The target is a DUF7508 domain-containing protein from Alphaproteobacteria, possibly a single domain of the full protein.

Target sequence: MSGLGIREAWRPFNQEAISELSAVLGVYEIGNSTGETLRIGYAGGRSLFGLRSELVDLLNASVPDGCCFRVECNMQYMSRWKELLMDHVARHGSIPPLNPPEDATNIGQLGQRVRGEQL

Starting minibinder, 91 residues: MSLEEKIKKEIFDYLEPYISDVSDEDVEATVEAAEELEKELDKKYGIKPIDKKSLKKLIKYAKSQGLSPKQIIYAIIDFFEEELYINKNLN

Predicted starting complex, target first:
């Protein structure tokens, strides 16, 4: 069930923790204080400094206080991102609440999650 | 086969001969091959131009992480998919 998710432990979502990241490519999750996933994203070849710059940008936007994050270095970041999103939709019925709504279109609509989740 | 899967397969088949050996000269040849492939994909599918500078950085980074030629092709496929996703949302 949870074996498809990011394995790294949650870290506090703040400038200090983000600054410890290296400039690697991959995927990230933002969670609330109880570990519920609020956003699933990626940092790919268009990012300035990989996961670090993507998370700094997100921290400076509108994210609730008390959030946590975790990351996974992965060079197949689009494929992994879709896998995490599809797993989340399969478990919860929708993409994470802080994801842009267009992310649901990229992985197929909610109807696609039932049939498009072909392993 | 979905359009996405067809495009990914086309990218893999085109680039595989250029990345059979992970060497520095293969990086430049691979970038040039990817640029030519982008022109073909644009003609066939209307995919917007890729950022060549970002692609070159991606390939160099992938080699620095010890990725095999096959893994580098998959990273390039993800880069094209990222470009396609960005361009879809801008159009």
């Amino acid at each position: 069930m949870s074996g498809l998710g990011i394995r790294e432990a949650w870290r506090p979502f703040n400038q200090e923790a983000i600054s410890e990241l290296s400039a690697v490519l991959g995927v990230y999750e933002i969670g609330n204080s109880t570990g519920e996933t609020l956003r699933i994203g990626y940092a790919g070849g268009r990012s300035l400094f990989g996961l670090r710059s993507e998370l700094v940008d997100l921290l400076n936007a509108s994210v609730p206080d008390g959030c946590c994050f975790r990351v996974e270095c992965n060079m197949q970041y689009m494929s992994r991102w879709k896998e995490l999103l599809m797993d989340h939709v399969a478990r919860h019925g929708s993409i994470p609440p802080l994801n842009p709504p267009e992310d649901a279109t990229n992985i197929g609509q909610l109807g696609q999650r039932v049939r498009g989740e072909q392993l | 086969m979905s359009l996405e899967e067809k495009i990914k397969k086309e990218i893999f088949d085109y680039l595989e001969p250029y990345i059979s050996d992970v060497s520095d000269e293969d990086v430049e040849a691979t970038v040039e091959a990817a640029e030519e492939l982008e022109k073909e994909l644009d003609k066939k599918y209307g995919i917007k131009p890729i950022d060549k500078k970002s692609l070159k950085k991606l390939i160099k980074y992938a080699k620095s992480q010890g990725l095999s030629p096959k893994q580098i092709i998959y990273a390039i496929i993800d880069f094209f998919e990222e470009e396609l996703y960005i361009n879809k949302n801008l159009n």

The site spans a nonpolar patch formed by the target's Val24, Leu25 and Met75, a loop carrying Gly45 and Arg46, and a helix that includes Tyr77, Met78, Ser79 and Lys82. The binder meets it mainly with helices 3 and 4. All structures and outcomes here are computed predictions, and no binding has been measured. Each round edits the incumbent, the best design so far, and is judged against it.

## Round 1: K8R

K8R appears to have no effect on predicted binding. Lys8, in binder helix 1, sits near the like charge of the target's Lys82. Arginine keeps the positive charge and only grazes the target's Gln76 and Ser79. The edit is not kept.

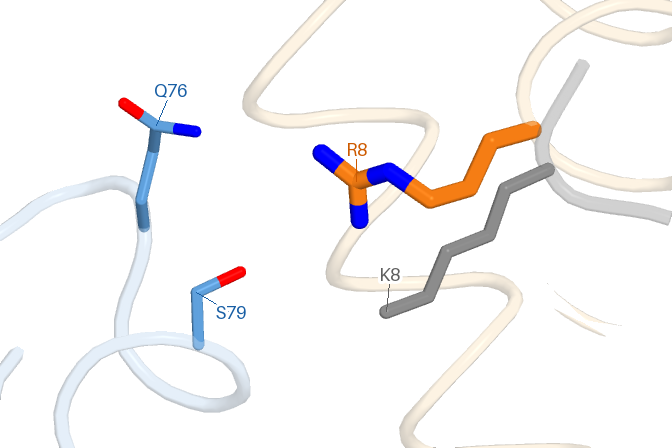
K8R beside the target's Gln76 and Ser79, with the old side chain gray, the new one orange and target residues blue. Each close-up shows one of several predicted models, with close polar atoms joined by dashes; some don't hold up in repeat predictions, and the text doesn't count them.

## Round 2: Y61F

Introduced into the binder, Y61F gives a predicted affinity that is conserved. In helix 3, either ring rests against the target's Val24, Leu25 and Met75, suggesting that the hydroxyl adds little on this nonpolar patch. Tyr61 stays.

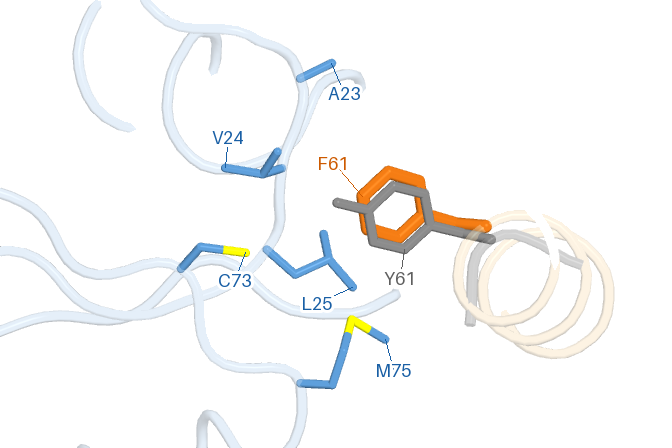
Y61F with the target's Val24, Leu25 and Met75.

## Round 3: E4K, F79V, E82S

E4K, F79V and E82S together against the incumbent: a large predicted advantage to the incumbent. The model cannot place the variant reliably. In the incumbent, helix 1's Glu4 pairs with the target's Lys82, and helix 4's Phe79 covers Gly45 and Arg46. Glu82, also in helix 4, hydrogen-bonds to the target's Tyr77 and the backbone of Gly45 and Arg46. Serine is probably too short for that network, but the edits cannot be judged separately.

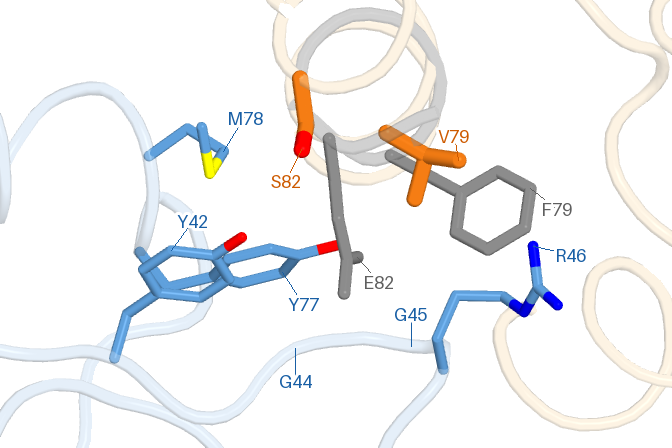
E82S and F79V, laid onto the earlier design's pose, with the target's Gly45, Arg46 and Tyr77.

## Round 4: D51N

The D51N variant is predicted to engage the target as strongly as the incumbent does. Asp51, in a binder loop, forms a salt bridge with the target's Arg46, while neutral asparagine simply lies against it. The bridge seems dispensable, perhaps because the binder's Glu83 also pairs with Arg46. The incumbent stands.

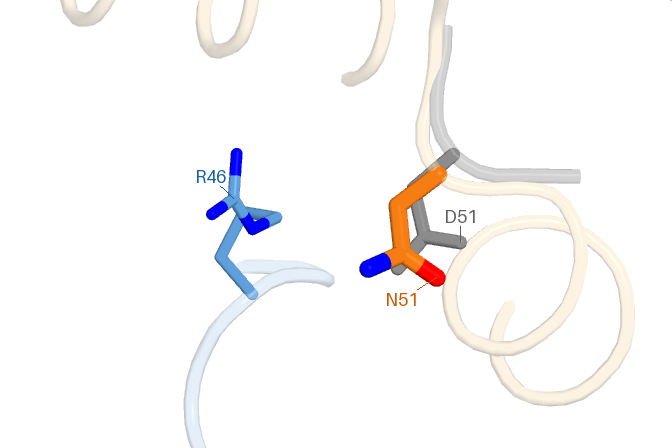
D51N next to the target's Arg46.

## Round 5: E81H, E83Q, N89L

Against the target, the form with E81H, E83Q and N89L is predicted to perform worse than the incumbent. In helix 4, His81 still touches the target's Met78 but loses the salt bridge to Lys82, and Gln83 trades a salt bridge with Arg46 for a hydrogen bond. Loop residue 89 contacts the target's Glu102 either way. The binder's Glu82 also loses its bond to the Arg46 backbone. Removing acids that face positive residues is a plausible cause, though no edit is isolated.

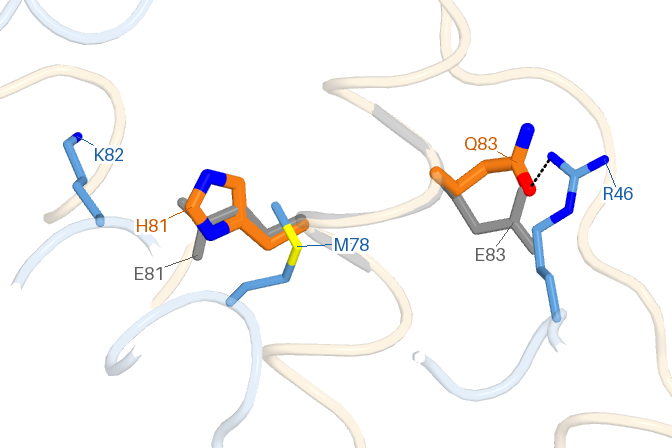
E81H and E83Q with the target's Arg46, Met78 and Lys82.

## Round 6: L58F

With L58F introduced, predicted affinity rises. Leu58, in helix 3, reaches only the target's Met75, whereas phenylalanine also meets Leu25, Gly45 and Tyr77. The broad ring probably fills nonpolar space that leucine leaves open. This variant becomes the incumbent.

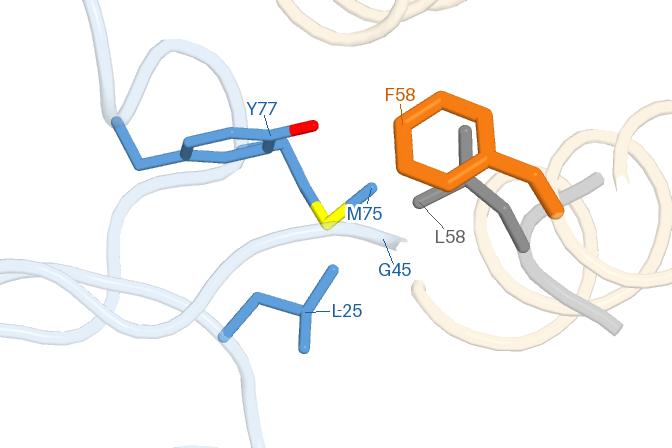
L58F among the target's Leu25, Gly45, Met75 and Tyr77.

## Round 7: L3K

L3K appears to impair predicted binding. Neither side chain at this helix 1 position has a lasting contact with the target. Elsewhere, the binder's Phe79 loses contact with the target's Arg46, and Glu82 loses its bond to that residue's backbone. The effect looks indirect, and the contacts do not reveal how it arises. Leu3 stays.

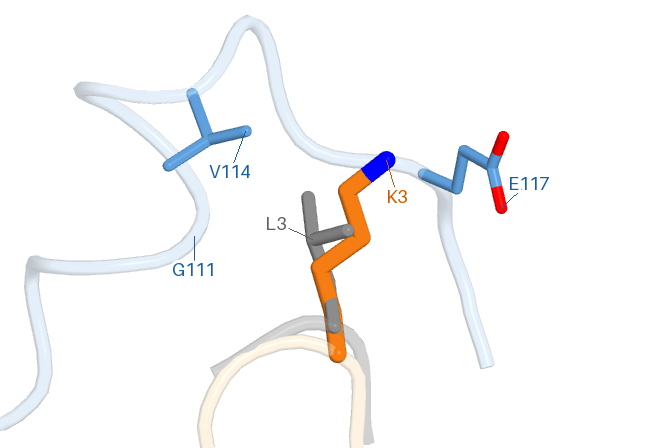
L3K with the target's Gly111, Val114 and Glu117.

## Round 8: E4L

Introduced into the binder, E4L gives a predicted affinity that is improved. In the incumbent, Glu4 pairs with the target's Lys82 and touches Leu110. Leucine keeps only the Leu110 contact, and a nonpolar side chain may suit that neighbour better. The contacts explain the gain only partly, since the binder's Phe79 and Asn89 also lose touch with Arg46 and Glu102, respectively. E4L is carried forward.

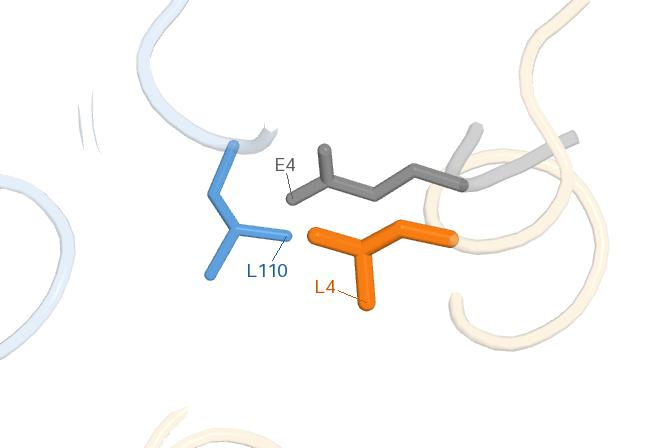
E4L beside the target's Leu110, with the old binder laid onto the new pose.

## Round 9: E25G

E25G against the incumbent in predicted binding: advantage to the incumbent. Position 25, in binder helix 2, has no persistent target contact before or after. Glycine tends to destabilize helices, which might explain why the binder's Asp78 loses side-chain packing with Tyr77, and Glu83 with Arg46. Glu25 stays.

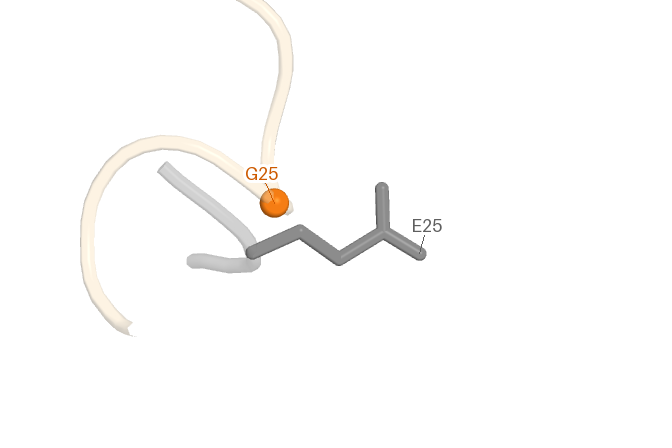
E25G, with the old binder laid onto the new pose and no target residue close enough to draw.

## Round 10: F58K

The F58K variant is predicted to engage the target far less strongly than the incumbent does. The ring's contacts with the target's Leu25, Gly45, Met75 and Tyr77 give way to a complex with no dependable placement. Burying a charge in that largely nonpolar space is probably costly, consistent with the order phenylalanine, leucine, lysine from most to least favored. Phe58 stays.

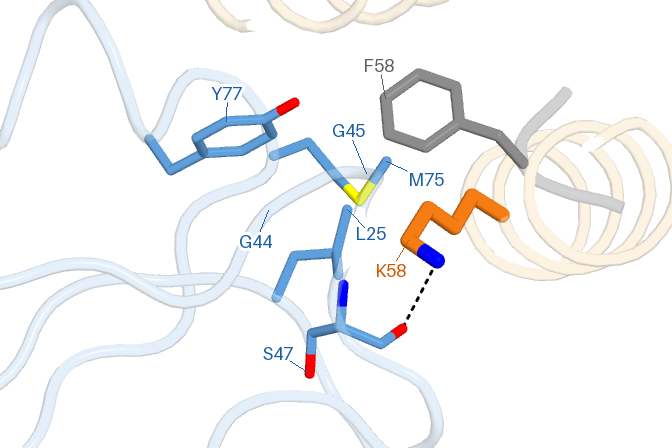
F58K with the target's Leu25, Gly45, Met75 and Tyr77.

## Round 11: A62F, A75I, D78E

Against the target, the form with A62F, A75I and D78E is predicted to perform far worse than the incumbent. Helix 3's Ala62 only skims the target's Met75, while Phe62 lies against both Leu25 and Met75. In helix 4, Ile75 keeps alanine's Met75 contact, and Glu78 keeps aspartate's hydrogen bonds to Ser79 and the backbone of Tyr77 through Ser79.

The binder's Phe79 gains contact with Leu25 and Tyr77, but Phe58 loses Leu25 and Met75. All the edits add bulk, so crowding is a reasonable inference, with no single edit shown to be responsible.

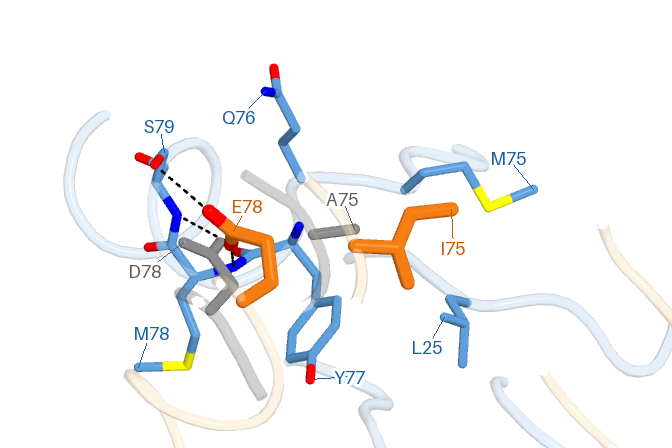
D78E and A75I with the target's Leu25, Met75, Tyr77, Met78 and Ser79.

## Round 12: E5H, F58R, E82R

With E5H, F58R and E82R introduced, predicted affinity falls sharply, and the binder's position becomes uncertain. Glu5, in helix 1, has no regular target contact in the incumbent. Arg58 brings charge to the nonpolar patch, as lysine did, and Arg82 replaces an acid that accepts backbone hydrogen bonds beside the target's positive Arg46. Either could account for the loss. None of the edits is kept.

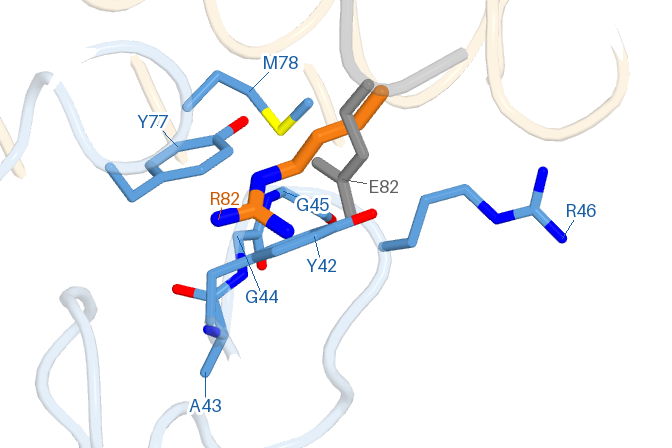
E82R, laid onto the earlier design's pose, with the target's Tyr42, Gly45, Arg46 and Tyr77.

## Round 13: Y61F, D78E, K88F

Y61F, D78E and K88F together appear to impair predicted binding. Phe61 preserves the contacts with the target's Leu25 and Met75, and Glu78 again preserves aspartate's hydrogen bonds. Loop residue Lys88 hydrogen-bonds to the target's Gln109, whereas Phe88 merely brushes Arg113. Y61F was neutral alone in an earlier background, so the lost bond or the longer acid is the likelier cause. The incumbent stands.

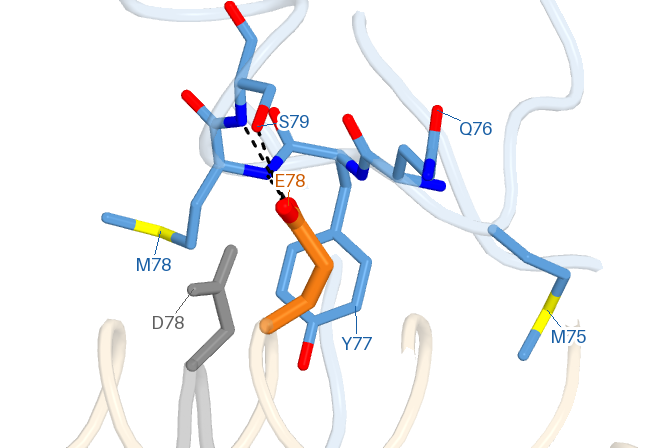
D78E with the target's Gln76, Tyr77, Met78 and Ser79.

## Round 14: E5R, K8E, E83Y

Introduced together, E5R, K8E and E83Y give a predicted affinity that is compromised. Position 5 remains without a steady partner. Glu8 turns a like-charge approach to the target's Lys82 into a salt bridge, while Tyr83 lies against Arg46 without glutamate's bridge. The binder's Asp78 also loses packing with the target's Tyr77, and Phe79 loses a backbone hydrogen bond to it. Any benefit from Glu8 seems outweighed, and the set is dropped.

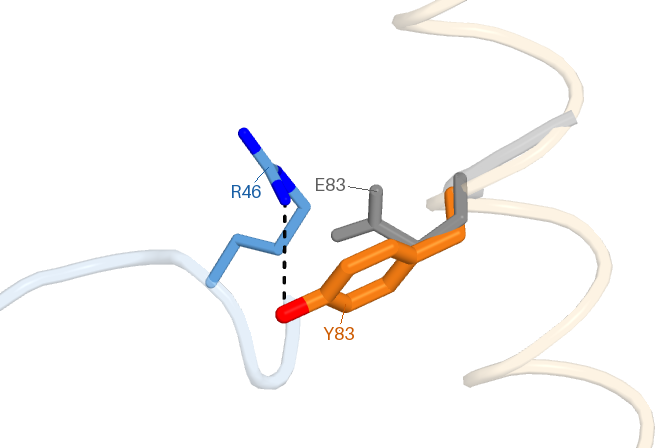
E83Y next to the target's Arg46.

## Round 15: E38Q, Y61L, Q65E

E38Q, Y61L and Q65E together against the incumbent: a predicted advantage to the variant. Position 38, in helix 2, makes no sustained target contact in either form. In helix 3, Leu61 retains tyrosine's contacts with the target's Leu25 and Met75, and Glu65 reaches Met75, which Gln65 did not. The binder's Phe79 regains Arg46, while Glu83 loses packing there but keeps its salt bridge. A smaller residue 61 may let the helix settle around Met75, but the credit belongs to the set. All three edits are carried forward.

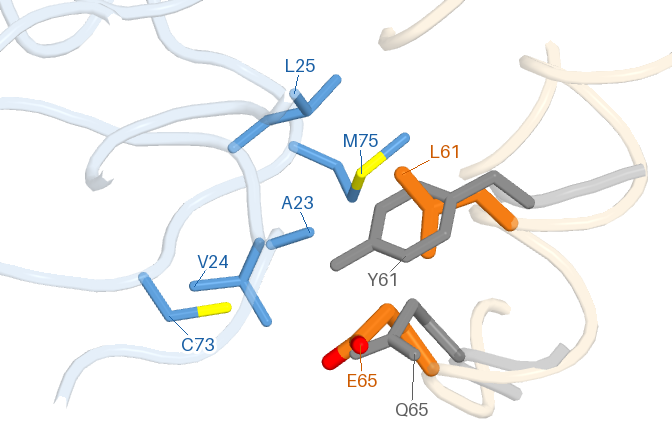
Y61L and Q65E with the target's Val24, Leu25 and Met75.

## Round 16: L67Y

The L67Y variant is predicted to engage the target as strongly as the incumbent does. Tyrosine keeps this loop position's contact with the target's Met75 and adds a hydrogen bond to its backbone. The binder's Ala62 gains contact with Met75 and Glu83 with Arg46, but Glu65 loses Met75. The changes may simply cancel, and Leu67 stays.

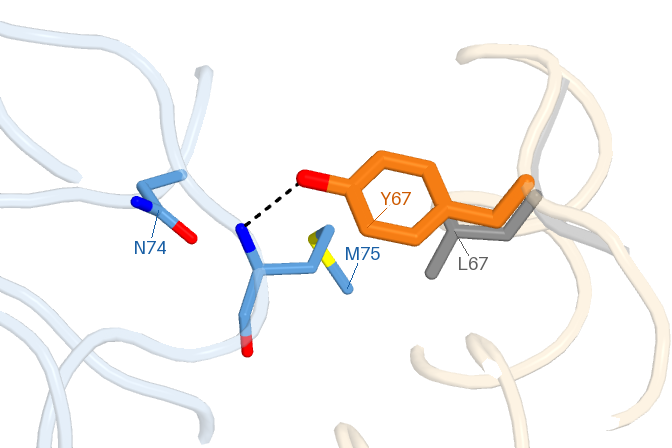
L67Y with the target's Asn74 and Met75.

## What the target wants

The best design comes from round 15 and carries E4L, E38Q, L58F, Y61L and Q65E. It is predicted to bind far better than the start, with a confidently modelled interface.

Final sequence: MSLLEKIKKEIFDYLEPYISDVSDEDVEATVEAAEELQKELDKKYGIKPIDKKSLKKFIKLAKSEGLSPKQIIYAIIDFFEEELYINKNLN

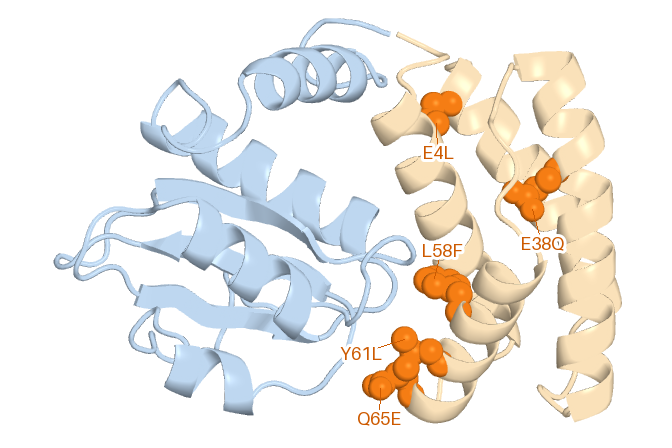
The final complex, with the target pale blue, the binder pale orange and side chains that differ from the start as orange spheres.

The predictions favor nonpolar cover for the target's Leu25 and Met75: phenylalanine at binder position 58, supported by Leu61, Leu67 and a small Ala75. Positions 61 and 67 tolerate aromatic rings. Leucine is also preferred to glutamate at position 4, although it has no steady contact in the final model.

On helix 4, they favor keeping the acids. Asp78 and Glu82 bond to the target's backbone at Tyr77 through Ser79 and at Gly45 and Arg46, respectively, while Glu81 and Glu83 pair with Lys82 and Arg46. Every variant altering these acids fares worse, though always alongside other edits. The binder's Phe79 and Ile86 shield Arg46, and Tyr85, never varied, rests against Trp81 and bonds to Asp103 and Asn106.

The predictions disfavor positive charge at position 58, enlarging positions 62, 75 and 78 together, and, even without direct target contact, lysine at 3 or glycine at 25.